Side-chain swaps in a minibinder against dynein axonemal light chain 1

The surface that this 81-residue minibinder covers on its target, dynein axonemal light chain 1 from Endopterygota, is made mostly of loops. They present methionine, aromatic rings, small polar groups and an arginine, beside strands bearing two serines and a tryptophan and a helix bearing a lysine. All structures and binding effects described here are computed, and none is measured.

Target sequence: MAKATTIKEAIKKWEDKTGDQAATATEVSLMFQWPPIEKMDNTLATLTNCEKLSLSTNMIEKVTGLNTFKKLRILSLGRNYIKGFTGMEPLGDTLEELWISYNLIEKLKGIHVLRNLKVLYMSNNLVKEWNLLASDYDYLHVTTRHRRYKGTDTPR

Starting binder sequence: VDIIIKIKNFPPSVSFEEAIMAMTREQLKQAFAFKKDLSEKGATSPEDIQKLVNEWAKRFAKFGLAIEYDPKTDTVIIYIL

Co-folded model of the target and the binder:
């Protein structure tokens, strides 16, 4: 039975593919792994200079391992199984853009820990009360629909 | 080999993130199935990758997808049609 790709394996594959080093890179993509990543862990700490990280299109449920990111401005977690913003607290002062579309988020509780957030892509989640976000977060651009391309409208 | 997703006839500035979000659930299942098959067969040479891509092309067409291999960049491109 195939085991989930670990963060360590994904980083090594990324380094082999790009020829870049995880410790120096400013942009790292670990998206669309086979087998899909299921667990984030502290190996993400090796991304010491990372400003843009993608973990989209995996099978992540729990956000963790982000405590060492001091420069992260853009985080993509689209198409995972995430239910909320727990675990993102370390990014509170730096994160400007969060892509979290196609997850399982029902409520925006906890979004306030991302104090520098300017753009939030969270279409195709389970949120029903969008008006609460609008009244409390006027400074935040929230996208509740994916941009349309041919044949791409959202119900699966 | 790299596998990337593009939307046919859209400008190259469409990011991989935007393209993969445009896939239907069935299309994404097919992309994952190809990636699984590639991994399990251990296809690493351009000839083996091209052969696998050719085998999958008809299947992909049934889901509104096209698939190509560029040996110069060692990249498989999946197009949303």

Each variant is made from the baseline, the best design so far, and replaces it only by ranking higher.

1. F10A removes the ring from Phe10, in a binder loop. Its contacts are unknown, since the starting design cannot be reliably placed on the target. Predicted binding goes up sharply, and this variant becomes the baseline. Ala10 only grazes target Tyr149, so the gain may come from shedding a ring that hinders folding or docking.

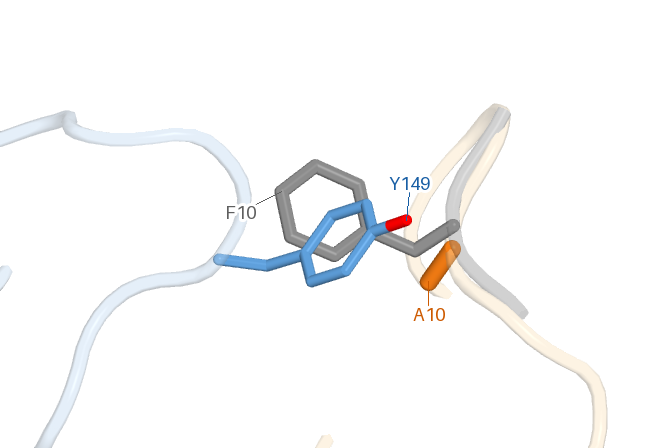
F10A near target Tyr149, with the old side chain in gray, the new one in orange and target residues in blue. In every panel, a dashed line is a polar contact in that particular model; the text goes by what most predictions agree on, which may be fewer bonds.

2. F32Y adds a hydroxyl to binder Phe32, which sits in helix 2 against target Phe32, Trp34 and Thr57. With this swap, modelled binding suffers. The tyrosine adds contact with target Pro36 and a hydrogen bond to the Thr57 backbone, but binder Ala31 leaves target Phe32. Accommodating the hydroxyl may disturb nearby packing.

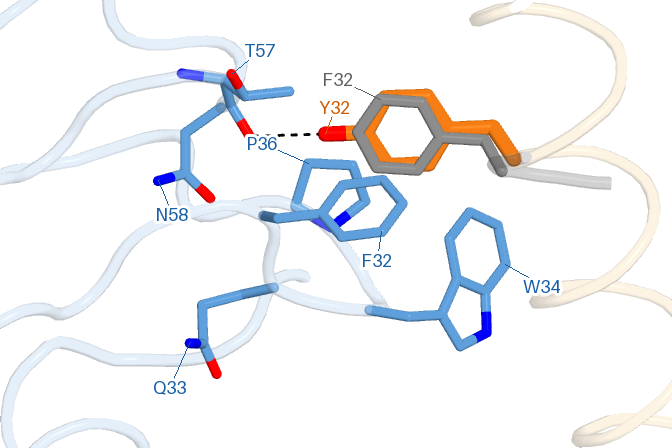
F32Y with target Phe32, Trp34, Pro36 and Thr57.

3. I20L changes binder Ile20 in helix 1, which touches target Met31, Phe32 and Thr57 and hydrogen-bonds through its backbone to Arg79. The predicted binding verdict is favorable, and the swap is kept. Leu20 has the same partners, so moving the branch outward may simply suit the helix or the local space better.

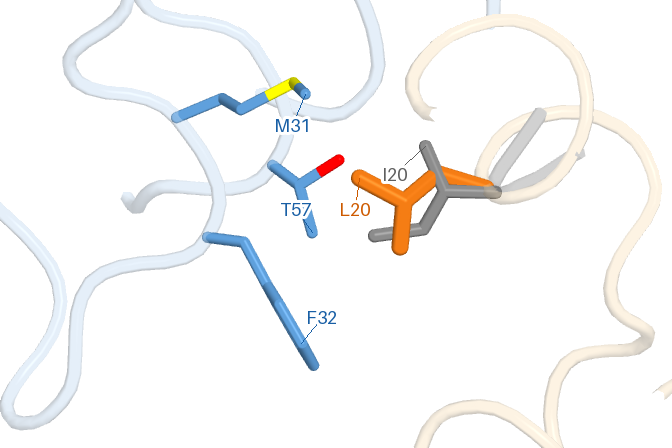
I20L with target Met31, Phe32 and Thr57.

4. L20F puts a ring where binder Leu20 meets target Met31, Phe32 and Thr57. The computed outcome is a far less stable complex. Phe20 keeps those partners, but binder Ile5 and Phe16 lose their packing, which new contacts from binder Asp2 and Ile3 do not offset. The ring probably crowds its neighbors.

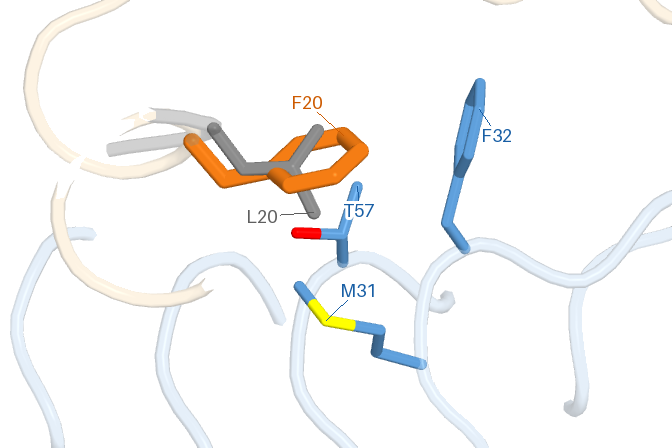
L20F with target Met31, Phe32 and Thr57.

5. D2W replaces binder Asp2, in strand 1, which rests against target Lys17. Predicted engagement of the target persists about unchanged, and the baseline stands. Trp2 lies against the same lysine, suggesting that extra bulk offers little here.

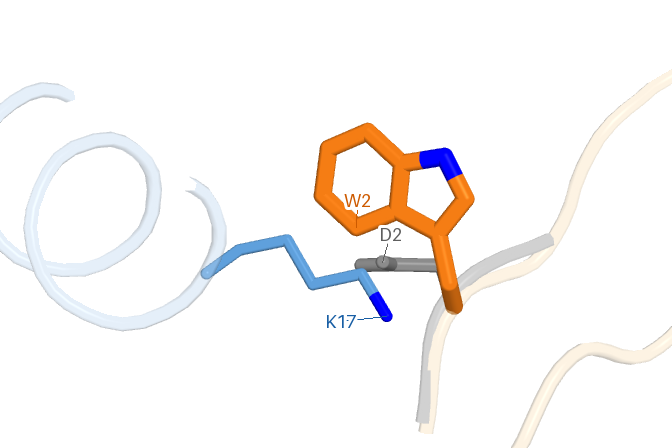
D2W beside target Lys17.

6. L20S trades binder Leu20, nestled against target Met31, Phe32 and Thr57, for a small polar residue. Expected binding goes down steeply. Ser20 hardly reaches the target, and binder Met21 shifts its packing from target Arg79 to Trp99. Taken with L20F, this suggests that the site needs a medium-sized hydrophobic group.

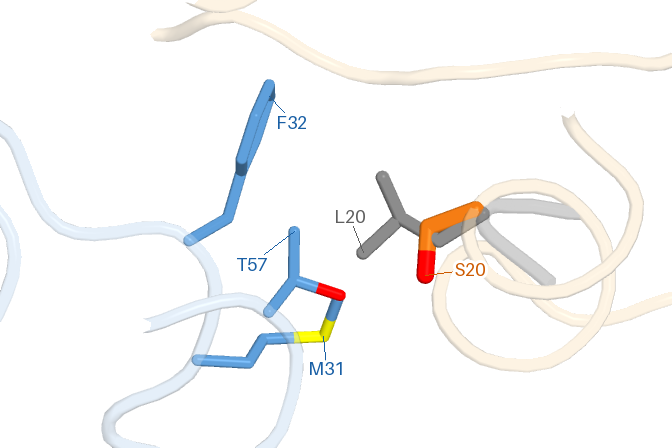
L20S with target Met31, Phe32 and Thr57.

7. E17D shortens binder Glu17 in helix 1, which touches target Met31 and Ser56 and hydrogen-bonds to Ser54, Ser56 and Ser76. Here, predicted binding suffers greatly. Asp17 loses the Ser56 packing yet still bonds to the serines, so the contacts explain little. Perhaps the shorter chain reaches them only with strain.

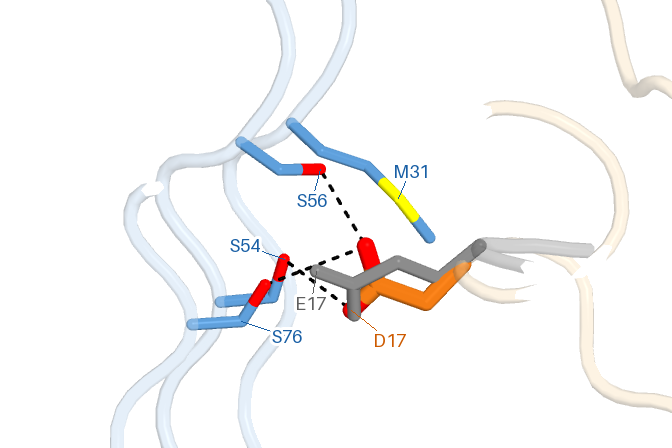
E17D with target Met31, Ser54, Ser56 and Ser76.

8. K36D reverses the charge of binder Lys36, which lies against target Trp34 from helix 2. The modelled verdict on binding is strongly unfavorable. Asp36 still touches the tryptophan and even hydrogen-bonds to it. A long, positive side chain plausibly suits an electron-rich ring better than a short acid does.

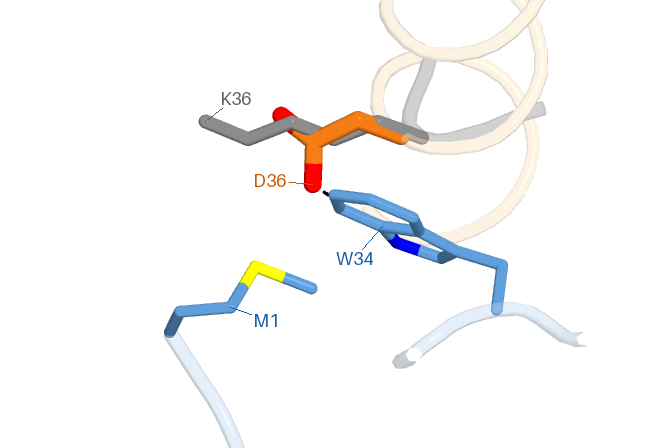
K36D with target Met1 and Trp34.

9. F16Y adds a hydroxyl to binder Phe16, in helix 1, which contacts target Met31 and Phe32. The swap is predicted to destabilize the complex. Tyr16 retains only Met31, perhaps because the ring shifts to keep its hydroxyl in water.

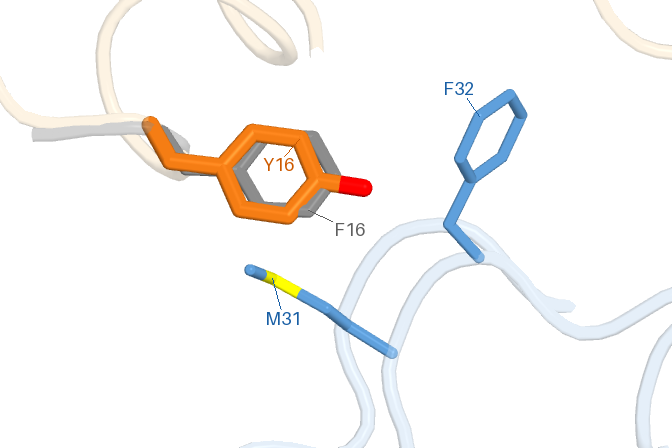
F16Y with target Met31 and Phe32.

10. S39D places an acid at binder Ser39, a helix 2 residue that just brushes target Trp34. Computed engagement wanes sharply, and the binder no longer has a reliable placement. There are no contacts to explain the loss, though K36D also hints that negative charge is unwelcome near this ring.

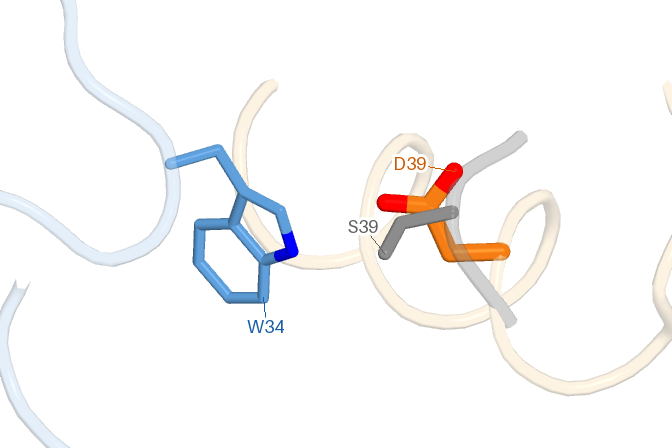
S39D near target Trp34.

11. F16M gives binder Phe16, the neighbor of target Met31 and Phe32, a flexible chain in place of its ring. Predicted binding goes up, and Met16 joins the baseline. It holds both contacts, while binder Asp2 gains a salt bridge to target Lys17. Methionine may mold to this nonpolar patch better than either ring.

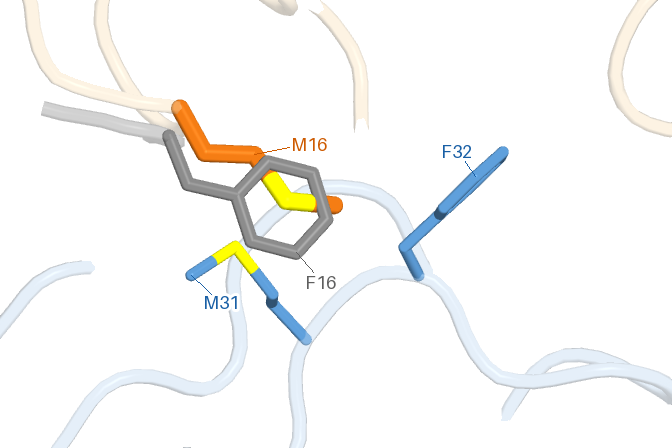
F16M with target Met31 and Phe32.

12. K35M removes the charge of binder Lys35 in helix 2, which lies along target Phe32 and Trp34 and hydrogen-bonds to the Phe32 backbone. In the model, binding suffers badly. Met35 preserves the packing but cannot donate that bond, a likely cause of the drop. Binder Asp2, Glu18 and Ala31 also lose contacts.

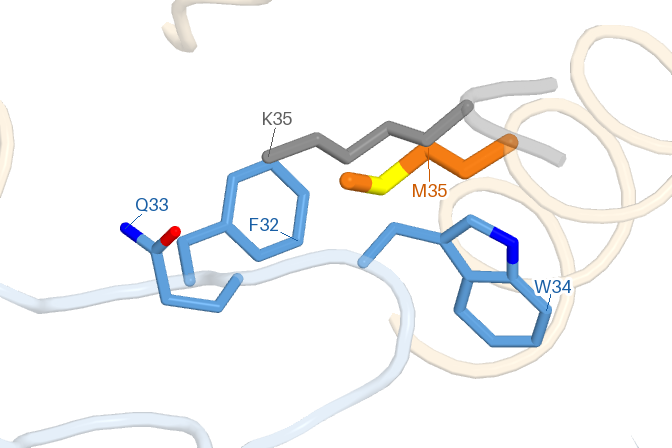
K35M with target Phe32, Gln33 and Trp34.

13. D2E lengthens binder Asp2, now salt-bridged to target Lys17. The predicted binding verdict is neutral, so Asp2 stays. Glu2 keeps the bridge and adds packing against the lysine, which seems flexible enough to meet either acid.

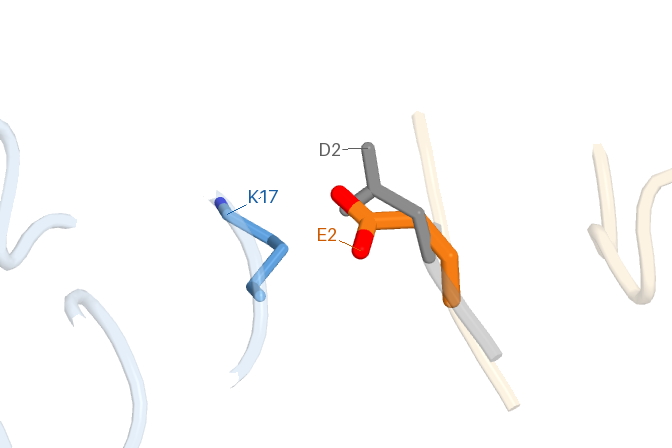
D2E beside target Lys17.

14. E17S cuts back binder Glu17, which in this baseline touches target Met31 and bonds to Ser54 and Ser76. The expected outcome is a greatly destabilized complex. Ser17 only skims target Met31 and Pro155, and binder Asp2 and Glu18 lose contacts. Serine appears too short to reach the target's hydroxyls.

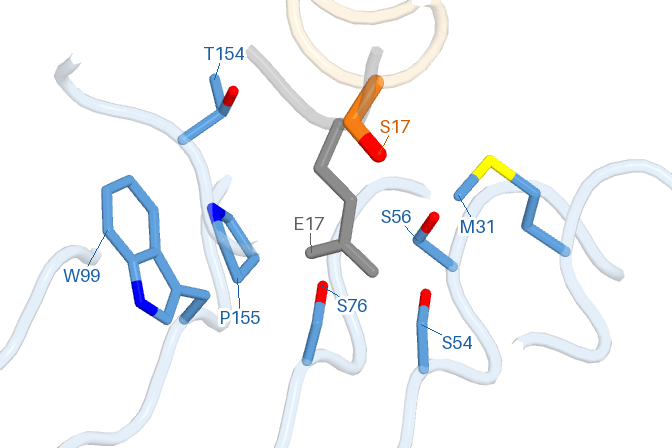
E17S with target Met31, Ser54, Ser56, Ser76, Trp99 and Pro155.

15. A31S adds a hydroxyl to binder Ala31, in helix 2 against target Phe32. Modelled engagement holds roughly steady, and Ala31 is retained. Ser31 touches the same ring, although binder Val14 parts from target Tyr149. Either small side chain seems to fit.

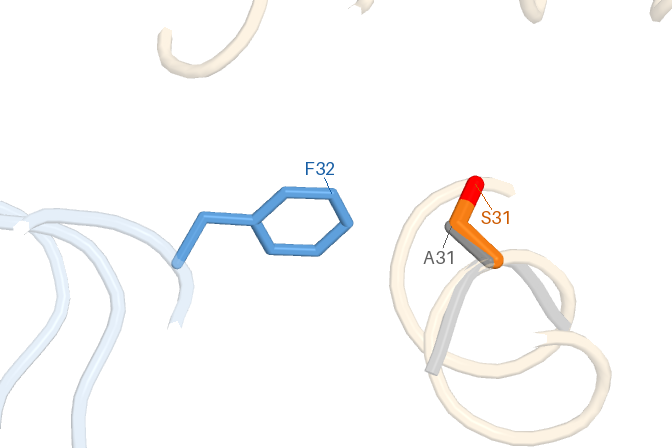
A31S beside target Phe32.

16. K35R/K36Q changes two binder lysines. Both touch target Trp34, and Lys35 also contacts target Phe32 and bonds to its backbone. Predicted binding goes down a long way. Arg35 and Gln36 preserve all these contacts, which leaves the loss unexplained, and neither swap can be blamed alone.

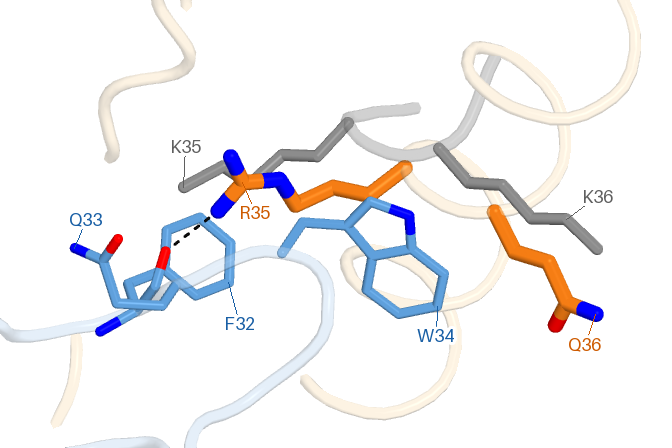
K35R/K36Q with target Phe32, Gln33 and Trp34.

17. I3V/R25D trims binder Ile3, which grazes target Phe32 from strand 1, and reverses the charge of binder Arg25, a helix 2 residue without a lasting target contact. With this pair, computed binding improves, and both swaps enter the baseline. Val3 remains marginal, while Asp25 forms a salt bridge with target Arg79. Replacing a like charge with an opposite one is a plausible reason, but neither swap is tested separately.

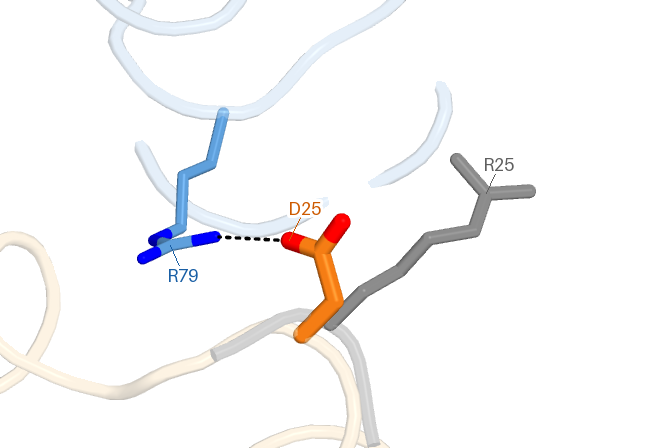
R25D beside target Arg79.

18. K35I puts a branched hydrocarbon at binder Lys35, which touches target Phe32 and Trp34 and bonds to the Phe32 backbone. The verdict on predicted binding is very unfavorable. Ile35 meets both rings without the hydrogen bond, while binder Met21 loses its backbone bond to target Arg79 and binder Ala31 its packing. As with methionine, nonpolar contact alone seems insufficient.

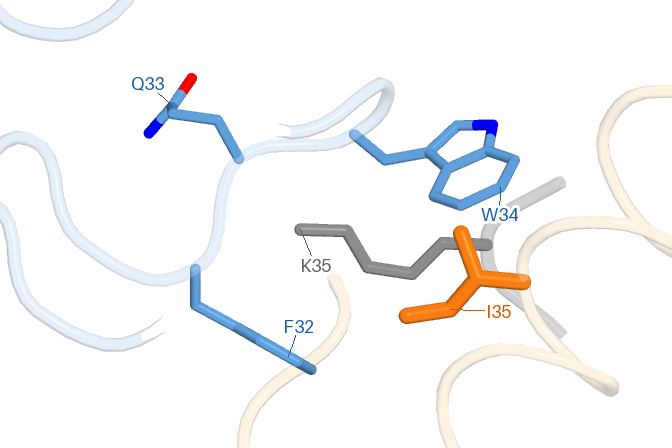
K35I with target Phe32, Gln33 and Trp34.

19. E17A strips the acid from binder Glu17, here touching target Met31 and Trp99 and bonded to Ser54, Ser56 and Ser76. The swap strongly destabilizes the modelled complex. Ala17 keeps only Met31. Together with the aspartate and serine variants, this suggests that both the carboxylate and its reach matter.

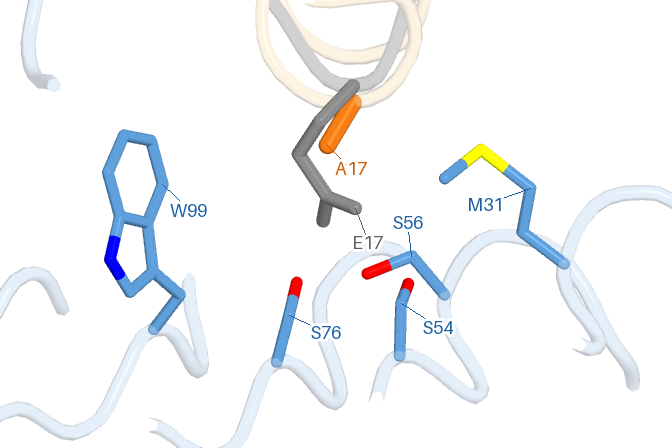
E17A with target Met31, Ser54, Ser56, Ser76 and Trp99.

The best design overall is variant 17, which carries I3V/F10A/F16M/I20L/R25D. It ranks far above the start, and its interface is predicted with confidence.

Final binder sequence: VDVIIKIKNAPPSVSMEEALMAMTDEQLKQAFAFKKDLSEKGATSPEDIQKLVNEWAKRFAKFGLAIEYDPKTDTVIIYIL

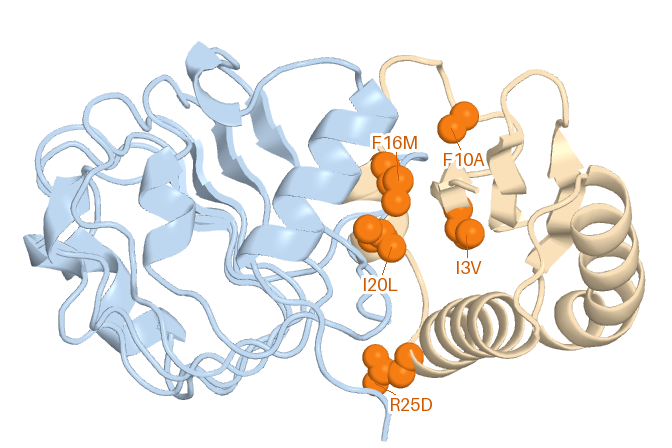
The final complex, with the target in pale blue, the binder in pale orange and side chains that differ from the start as orange spheres.

The predictions favor a binder whose two helices cover target Met31, Phe32, Trp34 and Thr57, with well-placed polar groups alongside. On helix 1, they prefer methionine at 16, leucine at 20 and a glutamate at 17 to reach the target's serines. On helix 2, they favor phenylalanine at 32, lysine at 35 to bond to the target backbone, and lysine at 36 against target Trp34. Aspartate at 25, tested only alongside valine at 3, pairs with target Arg79, which also bonds to the binder backbone at 20, 21 and 23. Loop position 10 does much better with alanine than phenylalanine, while positions 2 and 31 tolerate the swaps tried.

In the binder, the predictions advise against tyrosine at 16 or 32, a ring or a small polar group at 20, shorter side chains at 17, purely nonpolar ones at 35, acids at 36 or 39, and the K35R/K36Q pair. They appear to reward side chains of fitting size and charge more than an added hydrogen bond.